# Reading an antibody interface on a DtxR-family repressor

The target is an iron (metal) dependent repressor of the DtxR family from Eubacteriales, possibly one domain of it, and the binder is an antibody Fv. All structures and binding effects described here come from prediction, not from measurement.

Target sequence: MHSNESAEDYLEAILVLGTKLPVVRSVDVSNELGYKKSSVSIAMKNLREKKYITMTDAGYIYLTEEGKKIAESVYERHQFFTNILQELGVSKEIASKDACRIEHVISQESFEAIKNHFKK

Starting design: VH: EVKLEESGAELVRPGASVTLSCAASGYDLNPPEVHWVKQPPVGGLEWIGTLNLLRNFIAYNQNFKGRATLTADKSSSTAYMELRSLTSEDSAVYYCTRWNSFVADDESPPVYEYWGQGTSVTVSS VL: DIQMTQSPSSLSASLGGKVTITCQSSQDVKDYVGWYQHKPGKGPRLLIHYADVLQPDIPSRFSGSGSGRDYSFSISNLEPEDTATYYCLQFIDEVFTFGAGTKLELK

Residues are numbered sequentially along each chain, without an antibody numbering scheme. H: and L: mark the binder's heavy and light chains, and unprefixed residues belong to the target. Each mutant is compared with the parent sequence, the best design so far.

In the starting model, CDR-H3 lies along a target strand, where H:S101 and H:V103 form backbone hydrogen bonds with L63. H:F102 nestles among L15, L63 and K68, while H:P110 and H:Y112 lean on Y62. From CDR-H2, H:L54 meets the helical residues L15, T19 and Y75, and H:R55 hydrogen-bonds to T19. H:D28 makes a salt bridge with K68. H:W99 and the light chain cover the loop around P22, and the light chain also reaches Y60.

## 1. H:Y112K and L:V53T

This mutant is predicted to bind more weakly than the parent sequence. In CDR-H3, H:Y112 rests against Y60 and Y62, whereas lysine finds no lasting partner. In CDR-L2, threonine only grazes Y60, which valine covered. The binder shifts and H:R55 lets go of T19 and K20. The two target tyrosines probably prefer nonpolar neighbours.

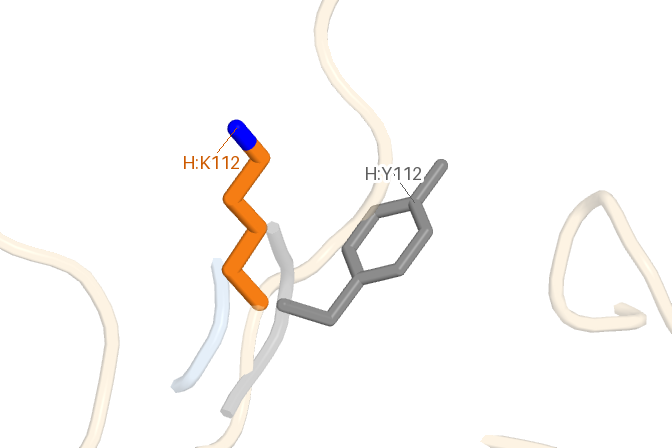
H:Y112K, with the old binder overlaid on the new pose, the old side chain gray and the new one orange; no target residue (blue in the close-ups) is near enough to draw. These views use one predicted model apiece and draw its polar contacts as dashes; the description keeps to bonds found in a majority of the models.

## 2. H:D106Q, L:H49L and L:Y50L

Bottom line: predicted binding is about unchanged, and the parent sequence stays. At framework position L:49, leucine keeps P22 but loses V23. In CDR-L2, L:L50 retains only R25, giving up tyrosine's hydrogen bonds to V23 and D28. H:106 in CDR-H3 remains marginal. The binder repositions and gains contacts with K20 and N31, which may offset the losses.

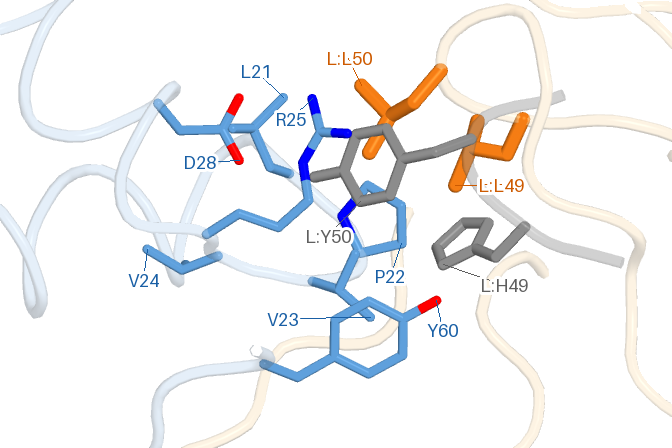
L:Y50L and L:H49L beside target P22, V23, R25, D28 and Y60.

## 3. H:F102V, H:V103Y and L:Y32L

This mutant is one to drop, with far worse predicted binding. No reliable pose emerges, so only the old contacts can guide us. Valine is probably too small to span L15, L63 and K68 as H:F102 does, and tyrosine may crowd the backbone pairing of H:103 with L63. Leucine in CDR-L1 cannot reproduce the hydrogen bond from L:Y32 to target D28.

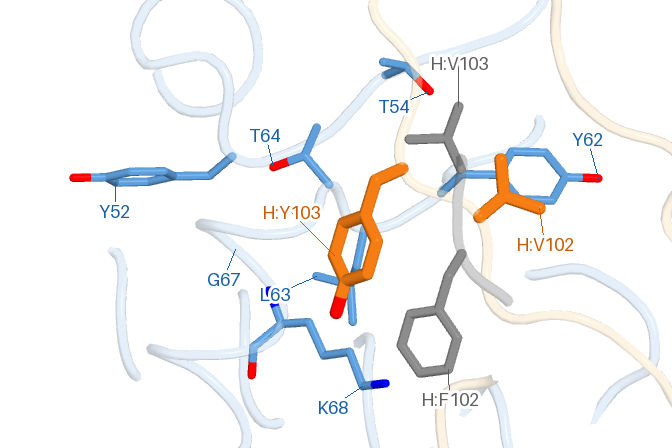
H:V103Y and H:F102V, overlaid on the parent's pose near target Y62, L63, T64 and K68.

## 4. H:L54W, H:N100Y and L:Y32M

This mutant is expected to show much weaker binding than the parent. Again the complex cannot be placed with confidence. Tryptophan adds bulk against L15, T19 and Y75, as tyrosine does at a CDR-H3 position that only skimmed P22 and Y62. Methionine removes the hydroxyl that bonded to D28. Crowding is plausible, but no single mutation can be blamed.

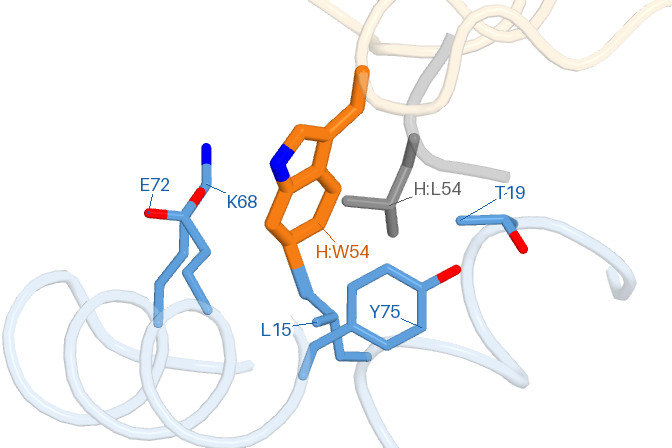
H:L54W near target L15, T19 and Y75.

## 5. H:F102V, L:Q55A and L:E94D

The predicted result is poorer binding. H:V102 holds none of phenylalanine's partners, and alanine in CDR-L2 loses the hydrogen bond to Y60. The shorter L:D94 in CDR-L3 hardly reaches K20. The H:S101 bond to L63 and the H:R55 bonds to T19 also vanish. Shortening these side chains seems to loosen their neighbours too.

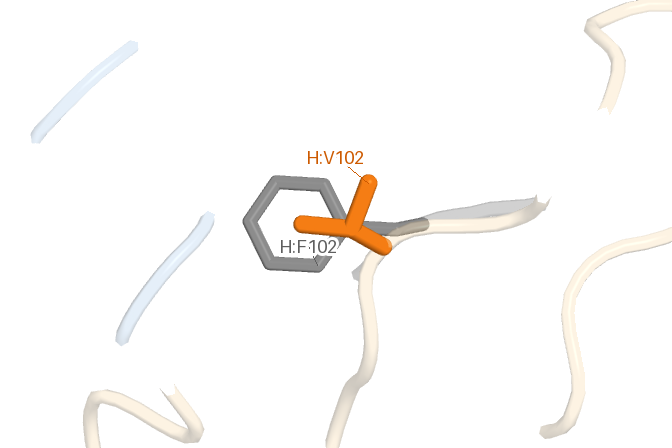
H:F102V, with the old binder overlaid on the new pose and no target residue near enough to draw.

## 6. H:L54Q and H:P110I

Discard this one: it is predicted to bind far worse. The new pose is too uncertain to interpret. Glutamine brings a polar amide to leucine's largely hydrophobic site. Replacing H:P110, which sits against T56 and Y62, removes a ring that may hold CDR-H3 in shape.

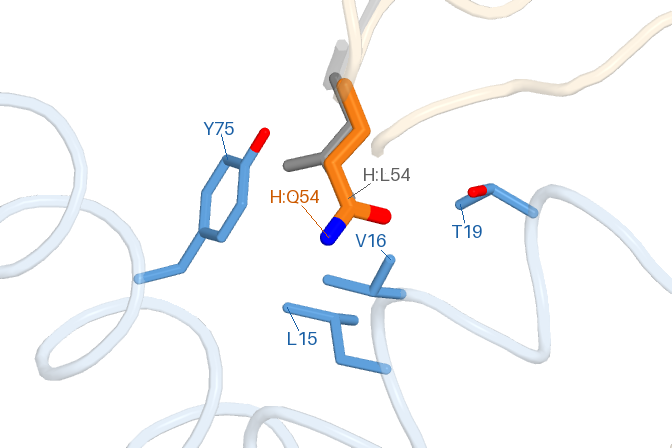
H:L54Q, overlaid on the parent's pose near target L15, V16, T19 and Y75.

## 7. H:V103Y and L:E94L

This mutant is predicted to bind much more weakly than its parent. It too lacks a trustworthy pose. Leucine removes a negative charge beside K20. Since H:V103Y also appears in mutant 3, we can suspect that a large ring fits badly beside Y62 and L63, although neither mutant isolates it.

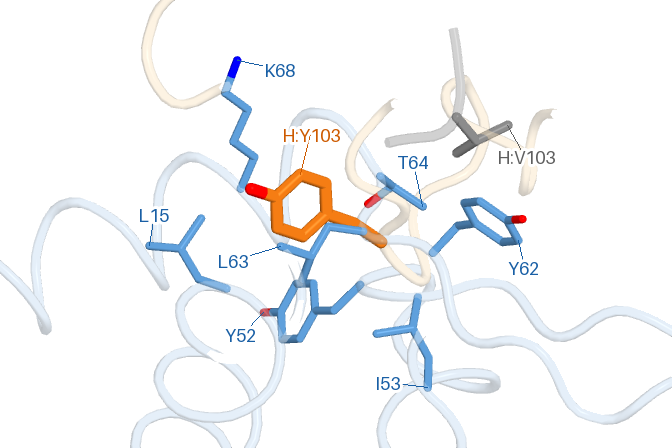
H:V103Y, overlaid on the parent's pose near target Y62, L63 and T64.

## 8. H:L29I and H:E33H

Bottom line: improved binding is predicted, and this becomes the parent sequence. Both mutations are in CDR-H1. H:I29 brushes K68, where leucine had no stable contact. H:H33 settles against T19, which glutamate only skimmed, and an uncharged ring may suit that surface better. H:R55 loses its hydrogen bonds to T19, however, so the contacts only partly explain the gain.

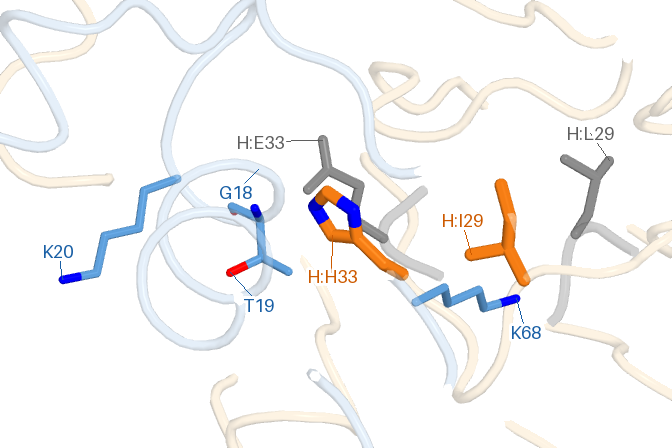
H:E33H and H:L29I near target G18, T19, K20 and K68.

## 9. H:D28Y, H:I29V and H:L54M

This one is set aside, with far worse computed binding. In the parent, H:D28 makes a backbone hydrogen bond to K68, but neither new CDR-H1 residue holds the target. Methionine keeps leucine's partners and adds a backbone bond to Y75. Farther away, H:S101 and H:V103 both lose their pairing with L63, which may be the greater cost.

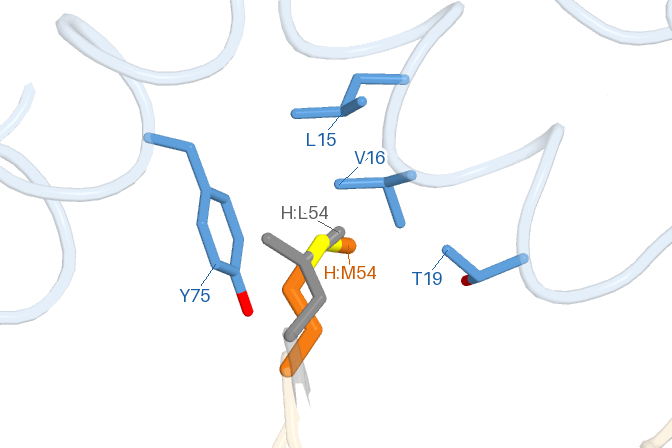
H:L54M beside target L15, V16, T19 and Y75.

## 10. H:L54I and H:R55K

Binding is expected to fall far below the parent's. Isoleucine trades L15 for V16 and gains a backbone bond to Y75. Lysine also moves against V16, with its positive charge still near K20, and L:E94 loses K20. Such modest changes do not readily explain so large a drop, but they warn that conservative mutations can be costly.

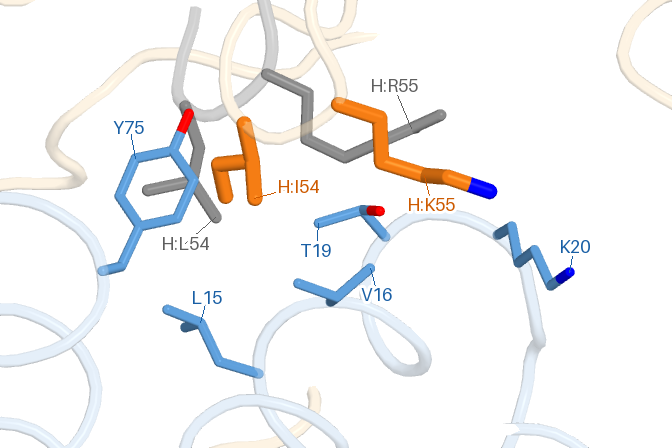
H:L54I and H:R55K among target L15, V16, T19, K20 and Y75.

## 11. H:N52S, L:K30E and L:F96W

The prediction is improved binding, so all three mutations join the parent sequence. Serine in CDR-H2 gives up asparagine's hydrogen bond to T19, and neither L:E30 in CDR-L1 nor L:W96 in CDR-L3 holds the target.

The gains lie elsewhere. H:R55 bonds to T19 again, H:N30 makes a backbone bond to K68, and H:D106 forms a salt bridge with K51, though L:Y50 loses its bond to D28. The benefit is probably indirect and cannot be assigned to one mutation.

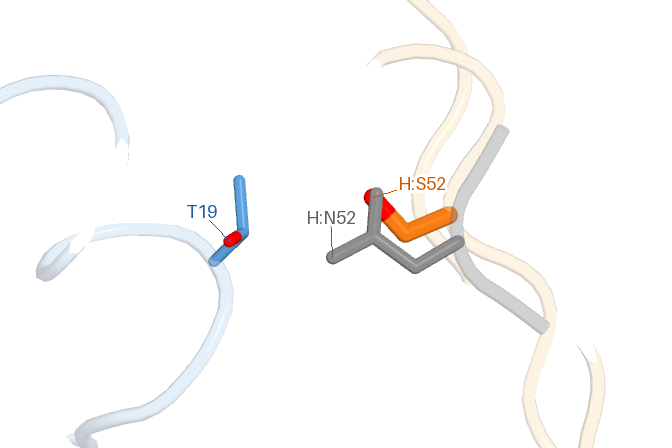
H:N52S beside target T19.

## 12. H:L54Y, H:N56D and H:W99F

This mutant is dropped, as its modelled binding is far worse. The binder moves, taking H:Y54 off L15 and toward E12, V16 and H78. H:D56 in CDR-H2 gains a salt bridge with K92, and H:F99 adds T19 and K20 to tryptophan's partners. However, H:R55 releases T19 and K20, and H:D28 approaches the like-charged E72. The new contacts apparently cannot repay the disruption.

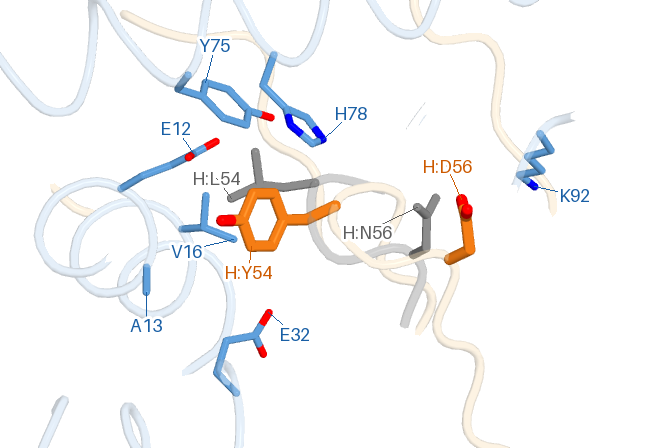
H:L54Y and H:N56D, with the old binder overlaid on the new pose, near target E12, V16, Y75, H78 and K92.

## 13. H:L54Y, H:F102Y and H:V111N

This mutant is predicted to show much weaker binding than the parent sequence. H:Y54 keeps L15 and Y75 and adds E72. H:Y102 leaves L15 and L63 for T64 and E65, perhaps because its hydroxyl is unwelcome between leucines. Asparagine at H:111 in CDR-H3 loses a faint touch on Y62. The H:N30 bond to K68 and the salt bridge to K51 also disappear.

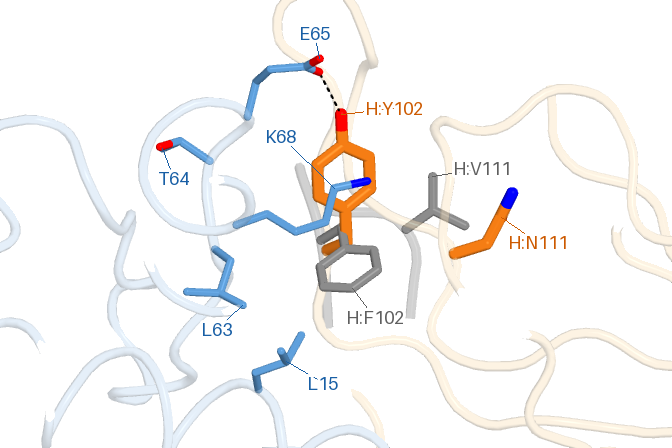
H:F102Y and H:V111N, with target L15, L63, T64, E65 and K68.

## 14. H:I29R and L:P56F

Bottom line: poorer predicted binding. Arginine loses isoleucine's light contact with K68, possibly through charge repulsion. In CDR-L2, L:P56 lies against Y60, but phenylalanine fails to take its place. H:Y112 also loses Y62, so both target tyrosines are less well covered.

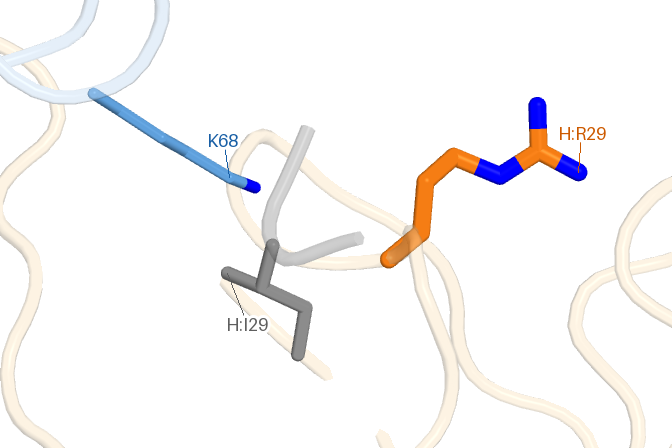
H:I29R near target K68.

## 15. H:R55K and H:W99F

Drop this pair: it is predicted to bind far worse. No dependable pose is available. Lysine keeps the charge but lacks the branched guanidinium group with which arginine can bond to both the side chain and backbone of T19. Phenylalanine offers L21 and P22 a smaller ring. Both mutations also appear in earlier mutants with large predicted losses, but never alone.

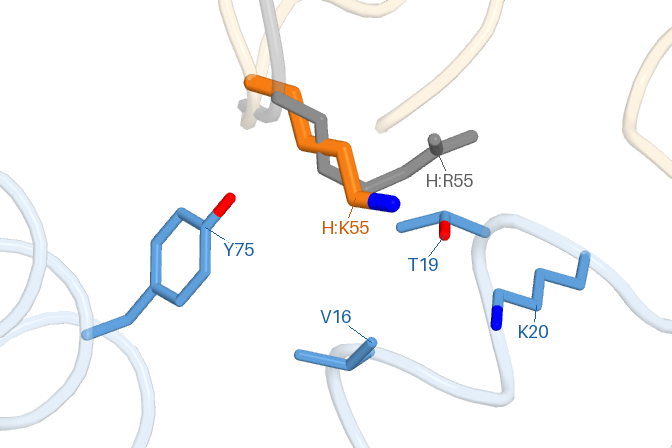
H:R55K near target V16, T19, K20 and Y75.

## The resulting design

Mutant 11 is the best overall, carrying H:L29I, H:E33H, H:N52S, L:K30E and L:F96W. It is predicted to bind better than the starting design, and its modelled interface is moderately confident.

Final design: VH: EVKLEESGAELVRPGASVTLSCAASGYDINPPHVHWVKQPPVGGLEWIGTLSLLRNFIAYNQNFKGRATLTADKSSSTAYMELRSLTSEDSAVYYCTRWNSFVADDESPPVYEYWGQGTSVTVSS VL: DIQMTQSPSSLSASLGGKVTITCQSSQDVEDYVGWYQHKPGKGPRLLIHYADVLQPDIPSRFSGSGSGRDYSFSISNLEPEDTATYYCLQFIDEVWTFGAGTKLELK

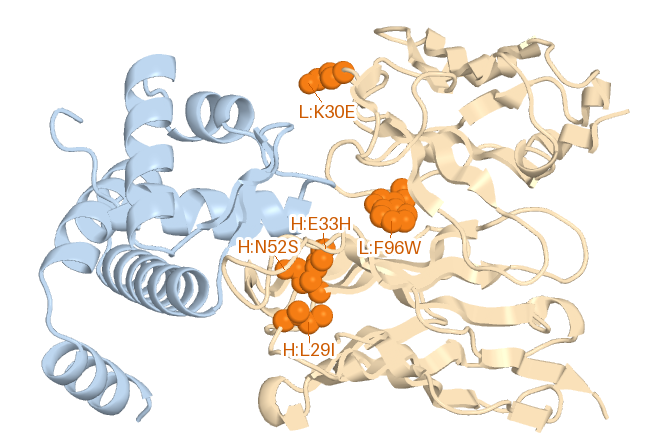
The final complex, with the target pale blue, the binder pale orange and the side chains that differ from the start as orange spheres.

## What this target wants

Because mutations always come in groups, these preferences are inferences. The predictions favor a CDR-H3 whose backbone pairs with L63 through H:S101 and H:V103, with a compact side chain at H:103 and phenylalanine at H:102 against L15, L63 and K68. They favor leucine at H:54 against L15 and Y75, arginine at H:55 to hydrogen-bond with T19, and tryptophan at H:99 over L21 and P22. The rings of H:P110, H:Y112 and L:P56 suit Y62 and Y60, while the acidic H:D28, H:D106 and L:E94 complement K68, K51 and K20.

The predicted gains come from changes around this core, and L:49 and L:50 appear tolerant. The predictions argue against tyrosine at H:103, positive charge near K68, and replacing H:L54, H:R55, H:W99 or H:F102, even with close chemical relatives.